# Side-chain edits in a minibinder against an ArsR-family regulator

The target was a DNA-binding transcriptional regulator of the ArsR family, from Actinomycetes.

Target sequence: MDILNGLPQAAELFKALGNESRLALLVLLDKQPLGVGALAEQAHMSQPLVSQHLRTLRAVGLVTSTRHGKEMIYQVADVHVAHVVADALIHVQESVDSYSLPHPHDDHRARQKEANNDN

Starting binder, 81 residues: SPLEELAKRQEKLSKEIREKLKKAKSDDEIYELFEEAEAAFAAVYKLFENEDDEENKAILAQAVGYLQKALDEAQFVYENQ

In silico complex, binder last:
Amino acid sequence: MDILNGLPQAAELFKALGNESRLALLVLLDKQPLGVGALAEQAHMSQPLVSQHLRTLRAVGLVTSTRHGKEMIYQVADVHVAHVVADALIHVQESVDSYSLPHPHDDHRARQKEANNDN
Amino acid sequence: SPLEELAKRQEKLSKEIREKLKKAKSDDEIYELFEEAEAAFAAVYKLFENEDDEENKAILAQAVGYLQKALDEAQFVYENQ
Repeated sequence: MDILNGLPQAAELFKALGNESRLALLVLLDKQPLGVGALAEQAHMSQPLVSQHLRTLRAVGLVTSTRHGKEMIYQVADVHVAHVVADALIHVQESVDSYSLPHPHDDHRARQKEANNDN
Repeated sequence: SPLEELAKRQEKLSKEIREKLKKAKSDDEIYELFEEAEAAFAAVYKLFENEDDEENKAILAQAVGYLQKALDEAQFVYENQ
């Protein structure tokens, strides 16, 4: 499948990523594989809600599951998913820091520069 | 309609999986039933997400719901036997 044929599938992935709870689960799973119970505890969500979000994430290929004893353990499907989520979070944090302080002009390093100037 | 027939097939599949879970004798059987329900869910979920017609989307939502019940039960049985 060439890159142009992959756009519909990529669009489905981004629709699934457009949810705060699902992003939180992906962040937790990037740290280590986890089951529904541990995810619910760490994300402060109910187990039914976690299970519903994991099904959505698995349906579009953002997570996979494996058997581990009596438990289904979930993990991020690959490093590319982890990078997309991490980069989005980094980008948002740079934008939030930019809006927090007045400065002569904006760039992606304004946060660190402004903090130094405000000493 | 073709989507109503699809939804009926998913309801039937859900019922069959749930009946098989009651009779399952091993973790492998339960896991295979979970995987069958997951594959069906993934396929129907993609149709549901891409459907713009409200009536058709509601029919697909019913199909998704049937499969979620089978998945809930399969996961519970697997983790609590």

The site on the target included a helical surface bearing Arg55, Thr56, Arg58 and Ala59, a stretch of strands and loop from Arg67 to Tyr74, and Glu12 and Lys15 nearer the N-terminus. The binder met this largely basic surface with its second and third helices.

Every structure and every effect on binding described here was predicted by computation, not measured. Each variant was made from, and compared with, the reference: the best binder up to that point, initially the starting design.

## 1. Positions 50 and 75

Changing asparagine 50 to serine and glutamine 75 to aspartate was expected to hurt binding greatly. Asn50 had hydrogen-bonded to target Glu12, while Gln75 had brushed several target residues, including Arg55 and Tyr74. The variant could not be placed reliably, and neither edit could be blamed alone.

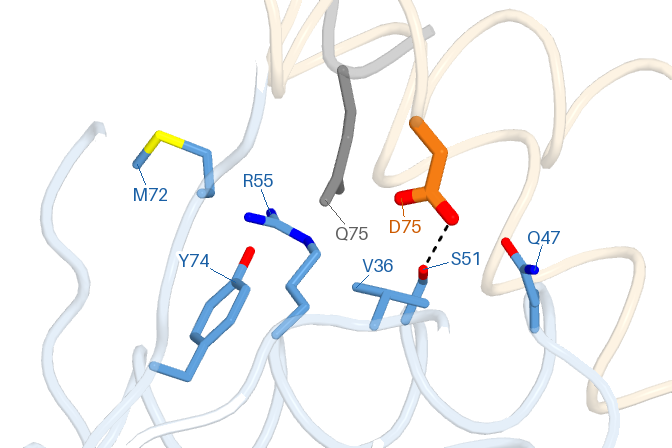
Glutamine 75 to aspartate, with the old side chain gray, the new one orange, and target residues including Arg55, Met72 and Tyr74 blue. Here and below, any dashes link polar atoms that lie close in one sampled model; the text goes by what most predictions agree on, which may be fewer bonds.

## 2. Positions 43 and 78

With alanine 43 changed to lysine and tyrosine 78 to leucine, predicted binding stayed about level. Position 43 made no lasting contact in either form. Tyr78 had lain against target Arg67, Lys70, Glu71 and Met72, hydrogen-bonding to Arg67 and the Gly69 backbone, whereas leucine only grazed Lys70. The contacts did not explain why these losses cost so little.

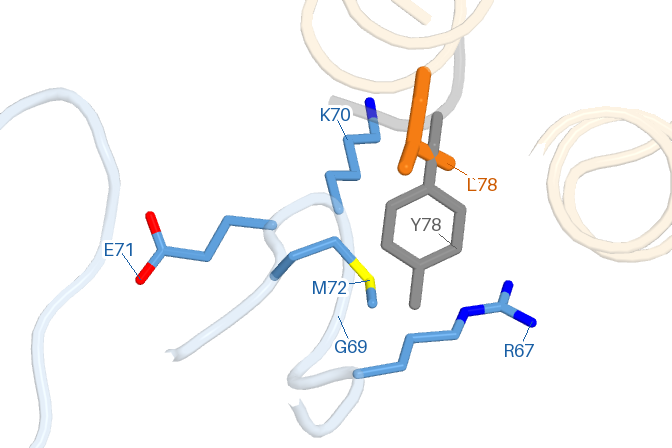
Tyrosine 78 to leucine beside target Arg67, Lys70 and Met72.

## 3. Position 31

Editing tyrosine 31 to lysine was expected to give a much weaker binder. The ring, on helix 2, had rested against target Arg67 and Met72. No dependable complex emerged with lysine, plausibly because it removed a broad packing surface and brought positive charge near an arginine.

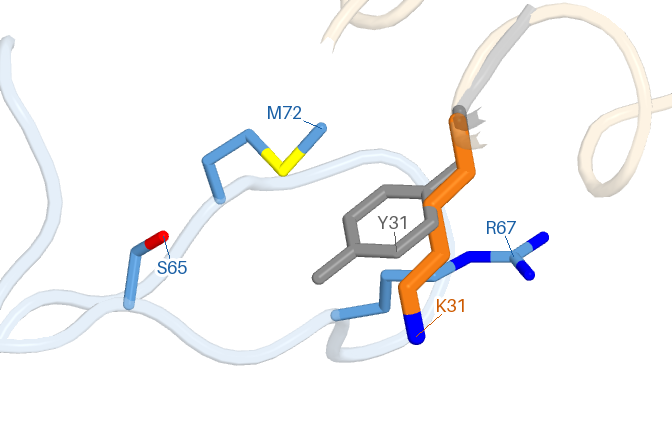
Tyrosine 31 to lysine, overlaid on the reference pose, near target Arg67 and Met72.

## 4. Positions 34 and 45

Together, phenylalanine 34 to glutamate and tyrosine 45 to isoleucine were expected to hurt severely. Phe34 had covered target Met72, and Tyr45 had met target Thr56 and Ala59. The variant's placement was uncertain, and losing either ring could have undermined the nonpolar packing of helix 2.

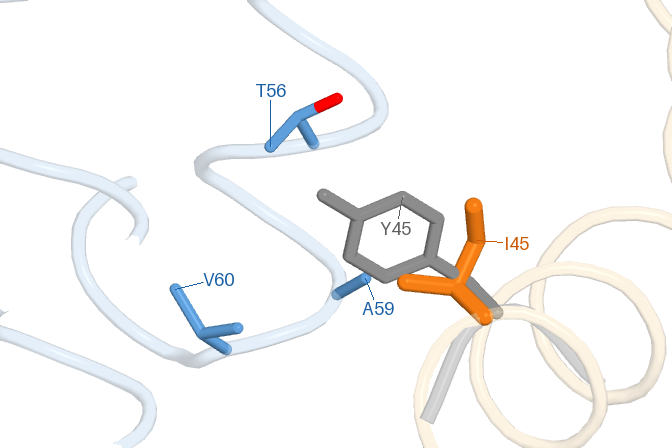
Tyrosine 45 to isoleucine, overlaid on the reference pose, near target Thr56, Ala59 and Val60.

## 5. Positions 46 and 79

The variant combining lysine 46 to arginine with glutamate 79 to aspartate was expected to be a far weaker binder. Lys46 had only skimmed the target, whereas Glu79 had touched target Glu71 and hydrogen-bonded to the Met72 backbone. Both charges were preserved, so side-chain reach or shape may have mattered, but no reliable structure showed how.

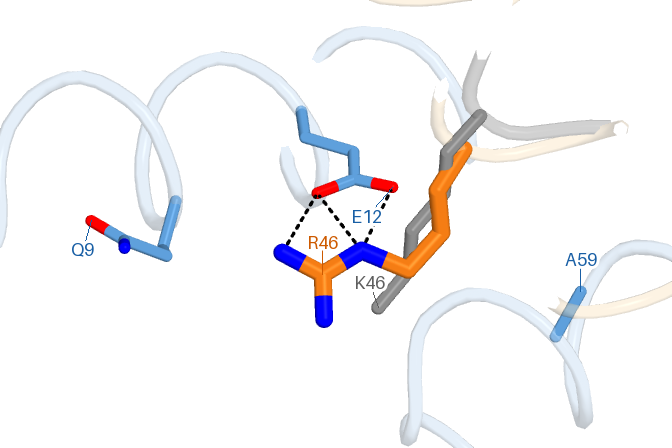
Lysine 46 to arginine near target Gln9, Glu12 and Ala59.

## 6. Positions 45 and 79

Changing tyrosine 45 to asparagine and glutamate 79 to asparagine was expected to hurt greatly. The shorter amides may have been unable to replace the ring against target Thr56 and Ala59, or to reach the target's Met72 backbone. The new contacts could not be assigned with confidence.

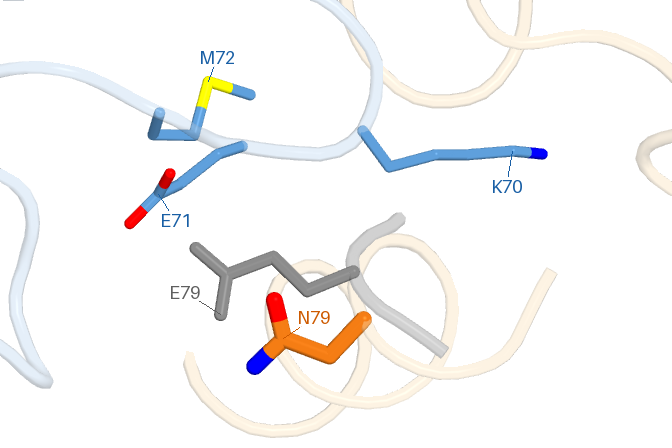
Glutamate 79 to asparagine, overlaid on the reference pose, near target Lys70, Glu71 and Met72.

## 7. Positions 50 and 78

Little change in binding was expected from asparagine 50 to arginine with tyrosine 78 to leucine. Arg50 replaced a hydrogen bond to target Glu12 with a salt bridge. Leu78 packed against target Lys70 and Met72 but lacked tyrosine's hydrogen bonds. A gain may have offset a loss, or both edits may have been nearly neutral.

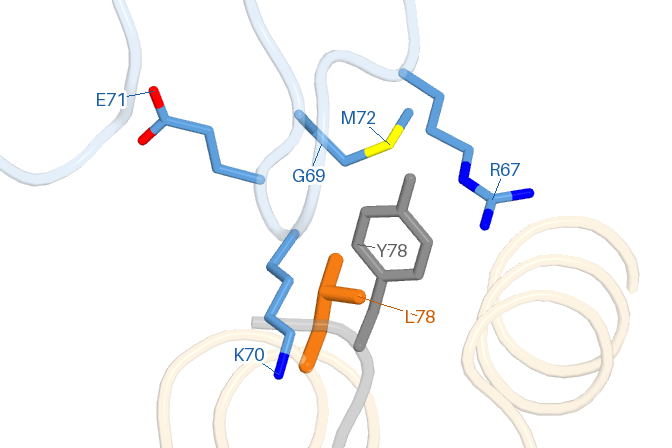
Tyrosine 78 to leucine with target Arg67, Lys70 and Met72.

## 8. Positions 38 and 79

A much weaker binder was expected from glutamate 38 to asparagine plus glutamate 79 to aspartate. Glu38 had formed a salt bridge with target Arg58, which a neutral amide cannot do, and no trustworthy complex resulted. Like variants 5 and 6, this one also shortened binder Glu79, casting suspicion on that change without isolating it.

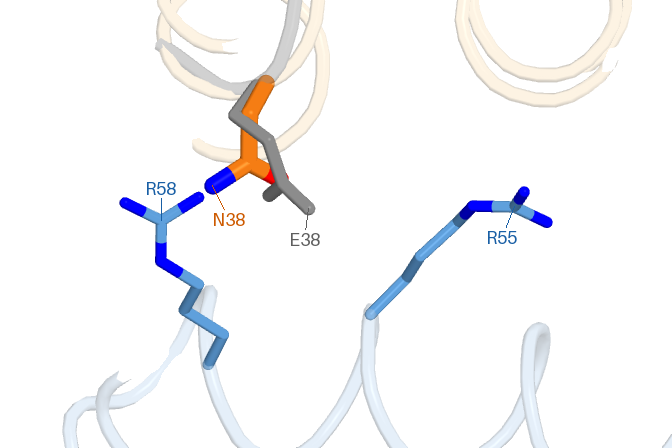
Glutamate 38 to asparagine, overlaid on the reference pose, near target Arg55 and Arg58.

## 9. Position 27

On its own, aspartate 27 to glutamate was expected to hurt binding sharply. Asp27 had paired with target Lys70. Glutamate kept the charge and added just one methylene, yet left the binding mode uncertain, suggesting that this position needed a particular geometry.

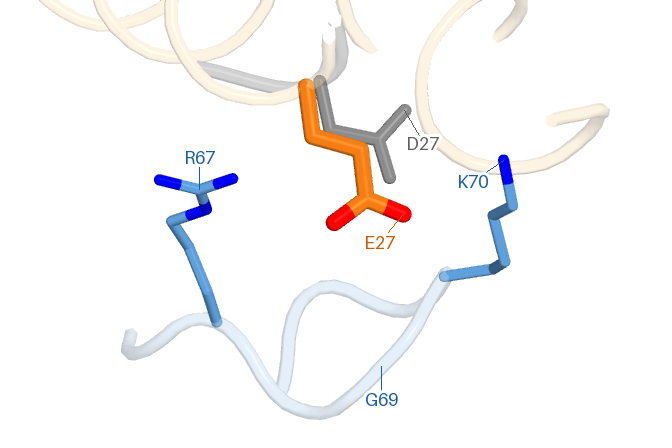
Aspartate 27 to glutamate, overlaid on the reference pose, near target Arg67, Gly69 and Lys70.

## 10. Position 27

Changing aspartate 27 to tryptophan was expected to make a far weaker binder. The bulky, neutral ring could not preserve the salt bridge to target Lys70, and the variant had no convincing placement. Both replacements pointed to a preference for the short acid.

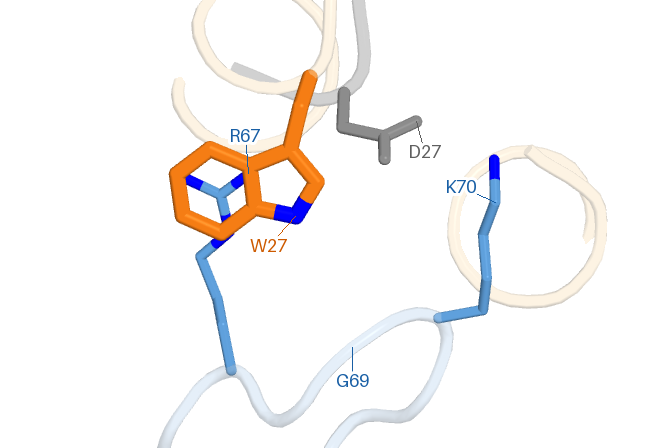
Aspartate 27 to tryptophan, overlaid on the reference pose, near target Arg67, Gly69 and Lys70.

## 11. Positions 43 and 78

Alanine 43 to glutamine with tyrosine 78 to leucine was expected neither to help nor to hurt appreciably. Position 43 again found no steady partner, and Leu78 retained packing only with target Met72. As in the other Leu78 variants, binder Glu79 lost its hydrogen bond to the target backbone, so that bond alone seemed unlikely to explain variants 5, 6 and 8.

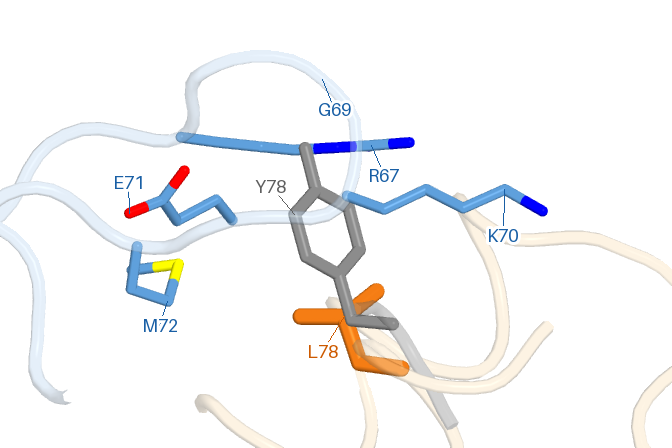
Tyrosine 78 to leucine near target Arg67, Glu71 and Met72.

## 12. Position 49

The edit of glutamate 49 to lysine was expected to hurt greatly. Glu49 had made only glancing contact with target Lys15. Reversing the charge may have set two lysines repelling each other, although the complex was too uncertain to show this.

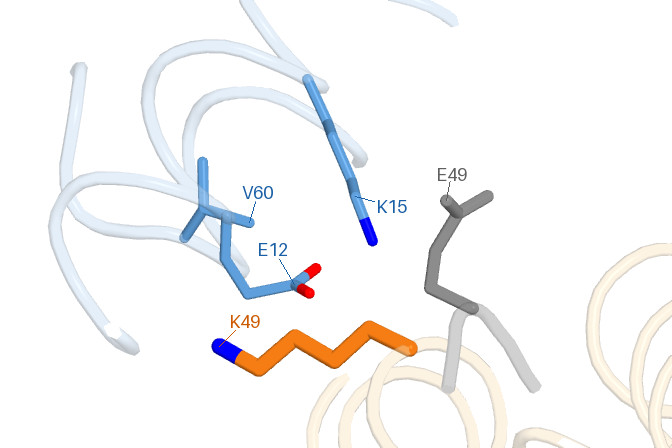
Glutamate 49 to lysine near target Glu12, Lys15 and Val60.

## 13. Positions 49 and 50

With glutamate 49 changed to serine and asparagine 50 to arginine, the variant was expected to be a stronger binder, and it became the reference. The Ser49 backbone hydrogen-bonded to target Lys15, while Arg50 lay against target Glu12 in a salt bridge. Elsewhere, binder Tyr45 reached target Val60 and binder Gln68 bonded to target Arg55, though binder Glu79 lost its bond to the target backbone. Charge pairing plausibly contributed, but neither edit was tested alone.

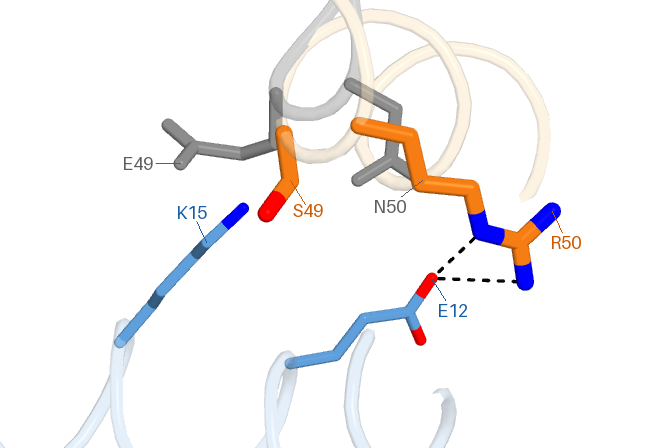
Glutamate 49 to serine and asparagine 50 to arginine beside target Glu12 and Lys15.

## 14. Position 78

Changing tyrosine 78 to phenylalanine was expected to help, and the edit was carried forward. Removing the hydroxyl gave up hydrogen bonds to target Arg67 and Gly69. The ring still lay against target Arg67, Lys70 and Glu71 and added Met72, which tyrosine had not packed against in variant 13. Packing therefore seemed more valuable here than those polar bonds.

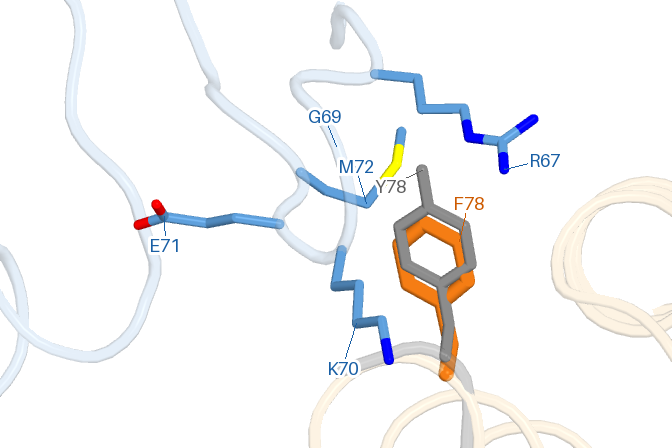
Tyrosine 78 to phenylalanine among target Arg67, Gly69, Lys70, Glu71 and Met72.

## 15. Positions 71 and 81

Leucine 71 to alanine together with glutamine 81 to asparagine was expected to give a much stronger binder, and both edits entered the reference. Ala71 still touched target Arg55 and now hydrogen-bonded to it through the binder backbone. Asn81 kept a backbone hydrogen bond to target Lys70.

Binder Glu38 gained packing and a salt bridge with target Arg55, and binder Asp27 regained its pairing with target Lys70, while some packing against target Arg58 and Ala59 was lost. The smaller alanine may have let target Arg55 settle among its partners, although the two edits' contributions were not separated.

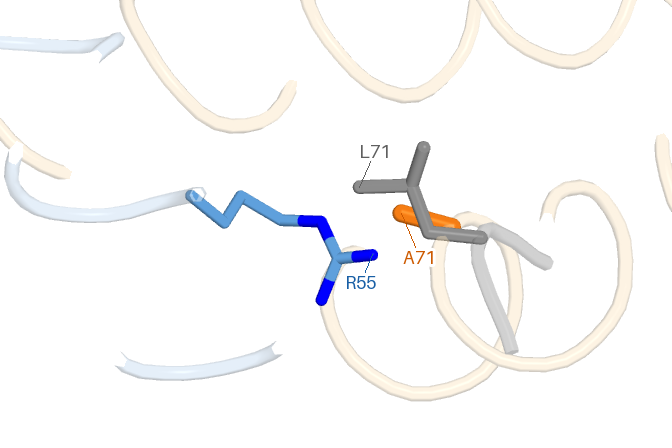
Leucine 71 to alanine beside target Arg55.

## 16. Position 46

After lysine 46 was changed to isoleucine, expected binding was about the same, and the reference stood. Isoleucine kept contact with target Glu12 and added Val60, while binder Tyr45 recovered target Ala59. The extra nonpolar contact brought no evident benefit.

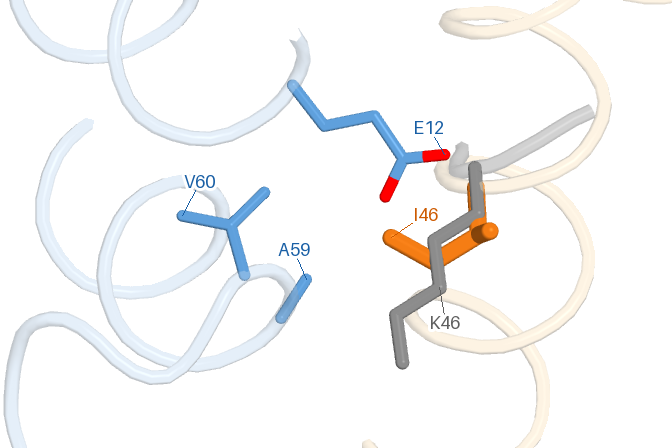
Lysine 46 to isoleucine near target Glu12, Ala59 and Val60.

## 17. Positions 28 and 35

Changing aspartate 28 to tryptophan and glutamate 35 to tryptophan was expected to hurt severely. The acids had formed salt bridges with target Arg67 and Arg58, respectively. Trp28 found no stable contact, and Trp35 leaned against target Arg58 and Met72. That packing apparently could not replace the lost charge pairs.

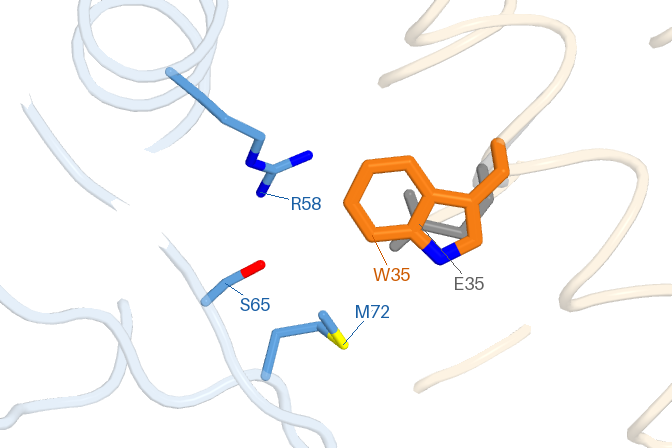
Glutamate 35 to tryptophan near target Arg58, Ser65 and Met72.

## 18. Position 81

Asparagine 81 to arginine was expected to leave binding essentially unchanged, and was not kept. This terminal residue hydrogen-bonded to target Lys70 through its backbone either way, which probably explained the tolerance.

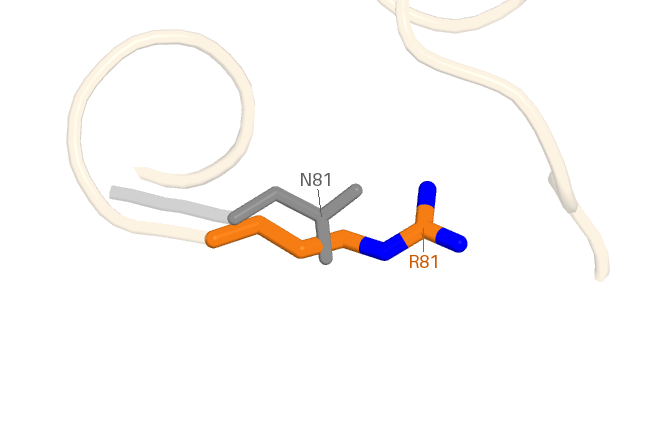
Asparagine 81 to arginine, with no target residue close enough to be drawn.

## 19. Positions 41 and 78

The variant carrying phenylalanine 41 to tryptophan and phenylalanine 78 to tryptophan was expected to be a weaker binder. Trp41 added contact with target Thr56, and Trp78 kept the same partners. However, binder Gln68 and Ala71 lost their hydrogen bonds to target Arg55, and binder Tyr45 left target Val60. One or both larger rings may have displaced neighbouring contacts.

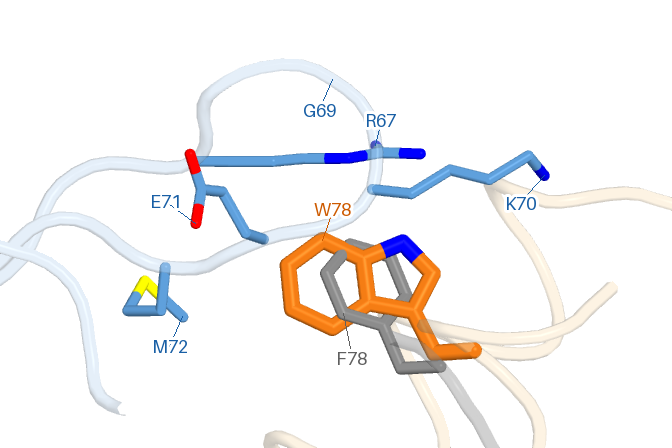
Phenylalanine 78 to tryptophan among target Arg67, Lys70, Glu71 and Met72.

## The final design and the target's preferences

The best design was variant 15, expected to be a far stronger binder than the start, with a confidently modelled interface. It differed from the start by carrying Ser49, Arg50, Ala71, Phe78 and Asn81.

Final sequence: SPLEELAKRQEKLSKEIREKLKKAKSDDEIYELFEEAEAAFAAVYKLFSREDDEENKAILAQAVGYLQKAADEAQFVFENN

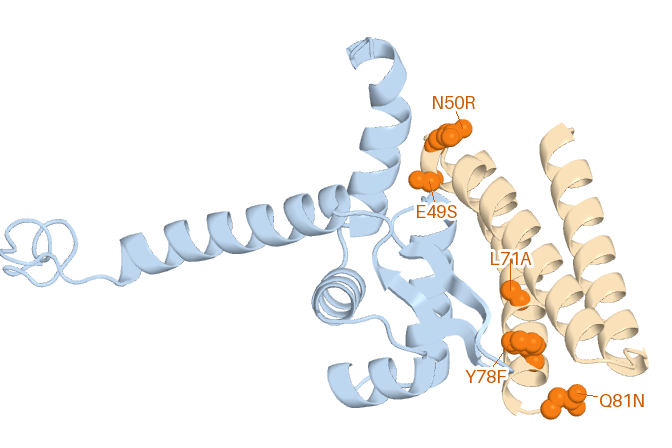
The final complex, with the target pale blue, the binder pale orange, and side chains that differ from the start as orange spheres.

The predictions favored acids facing the target's basic residues: binder Asp27 with target Lys70, Asp28 with target Arg67, Glu35 and Glu38 with target Arg58, and Glu38 and Asp72 with target Arg55. That last arginine was a hub, also hydrogen-bonding to the binder's Gln68, Gln75 and the backbone of the small Ala71. At target Glu12 and Lys15, the favored binder pair was a positive Arg50 and a small, neutral Ser49.

For packing, the predictions favored aromatic rings at binder positions 31, 34, 41 and 45, with phenylalanine at 78. They also supported keeping binder Glu79, although the evidence there, as at 34, 41 and 45, came only from paired edits. Binder positions 43, 46 and 81 tolerated some change. The things to avoid were lysine at 31 or 49, a longer side chain at 27, tryptophans replacing the acids at 28 and 35, and enlarging the rings at 41 and 78 together.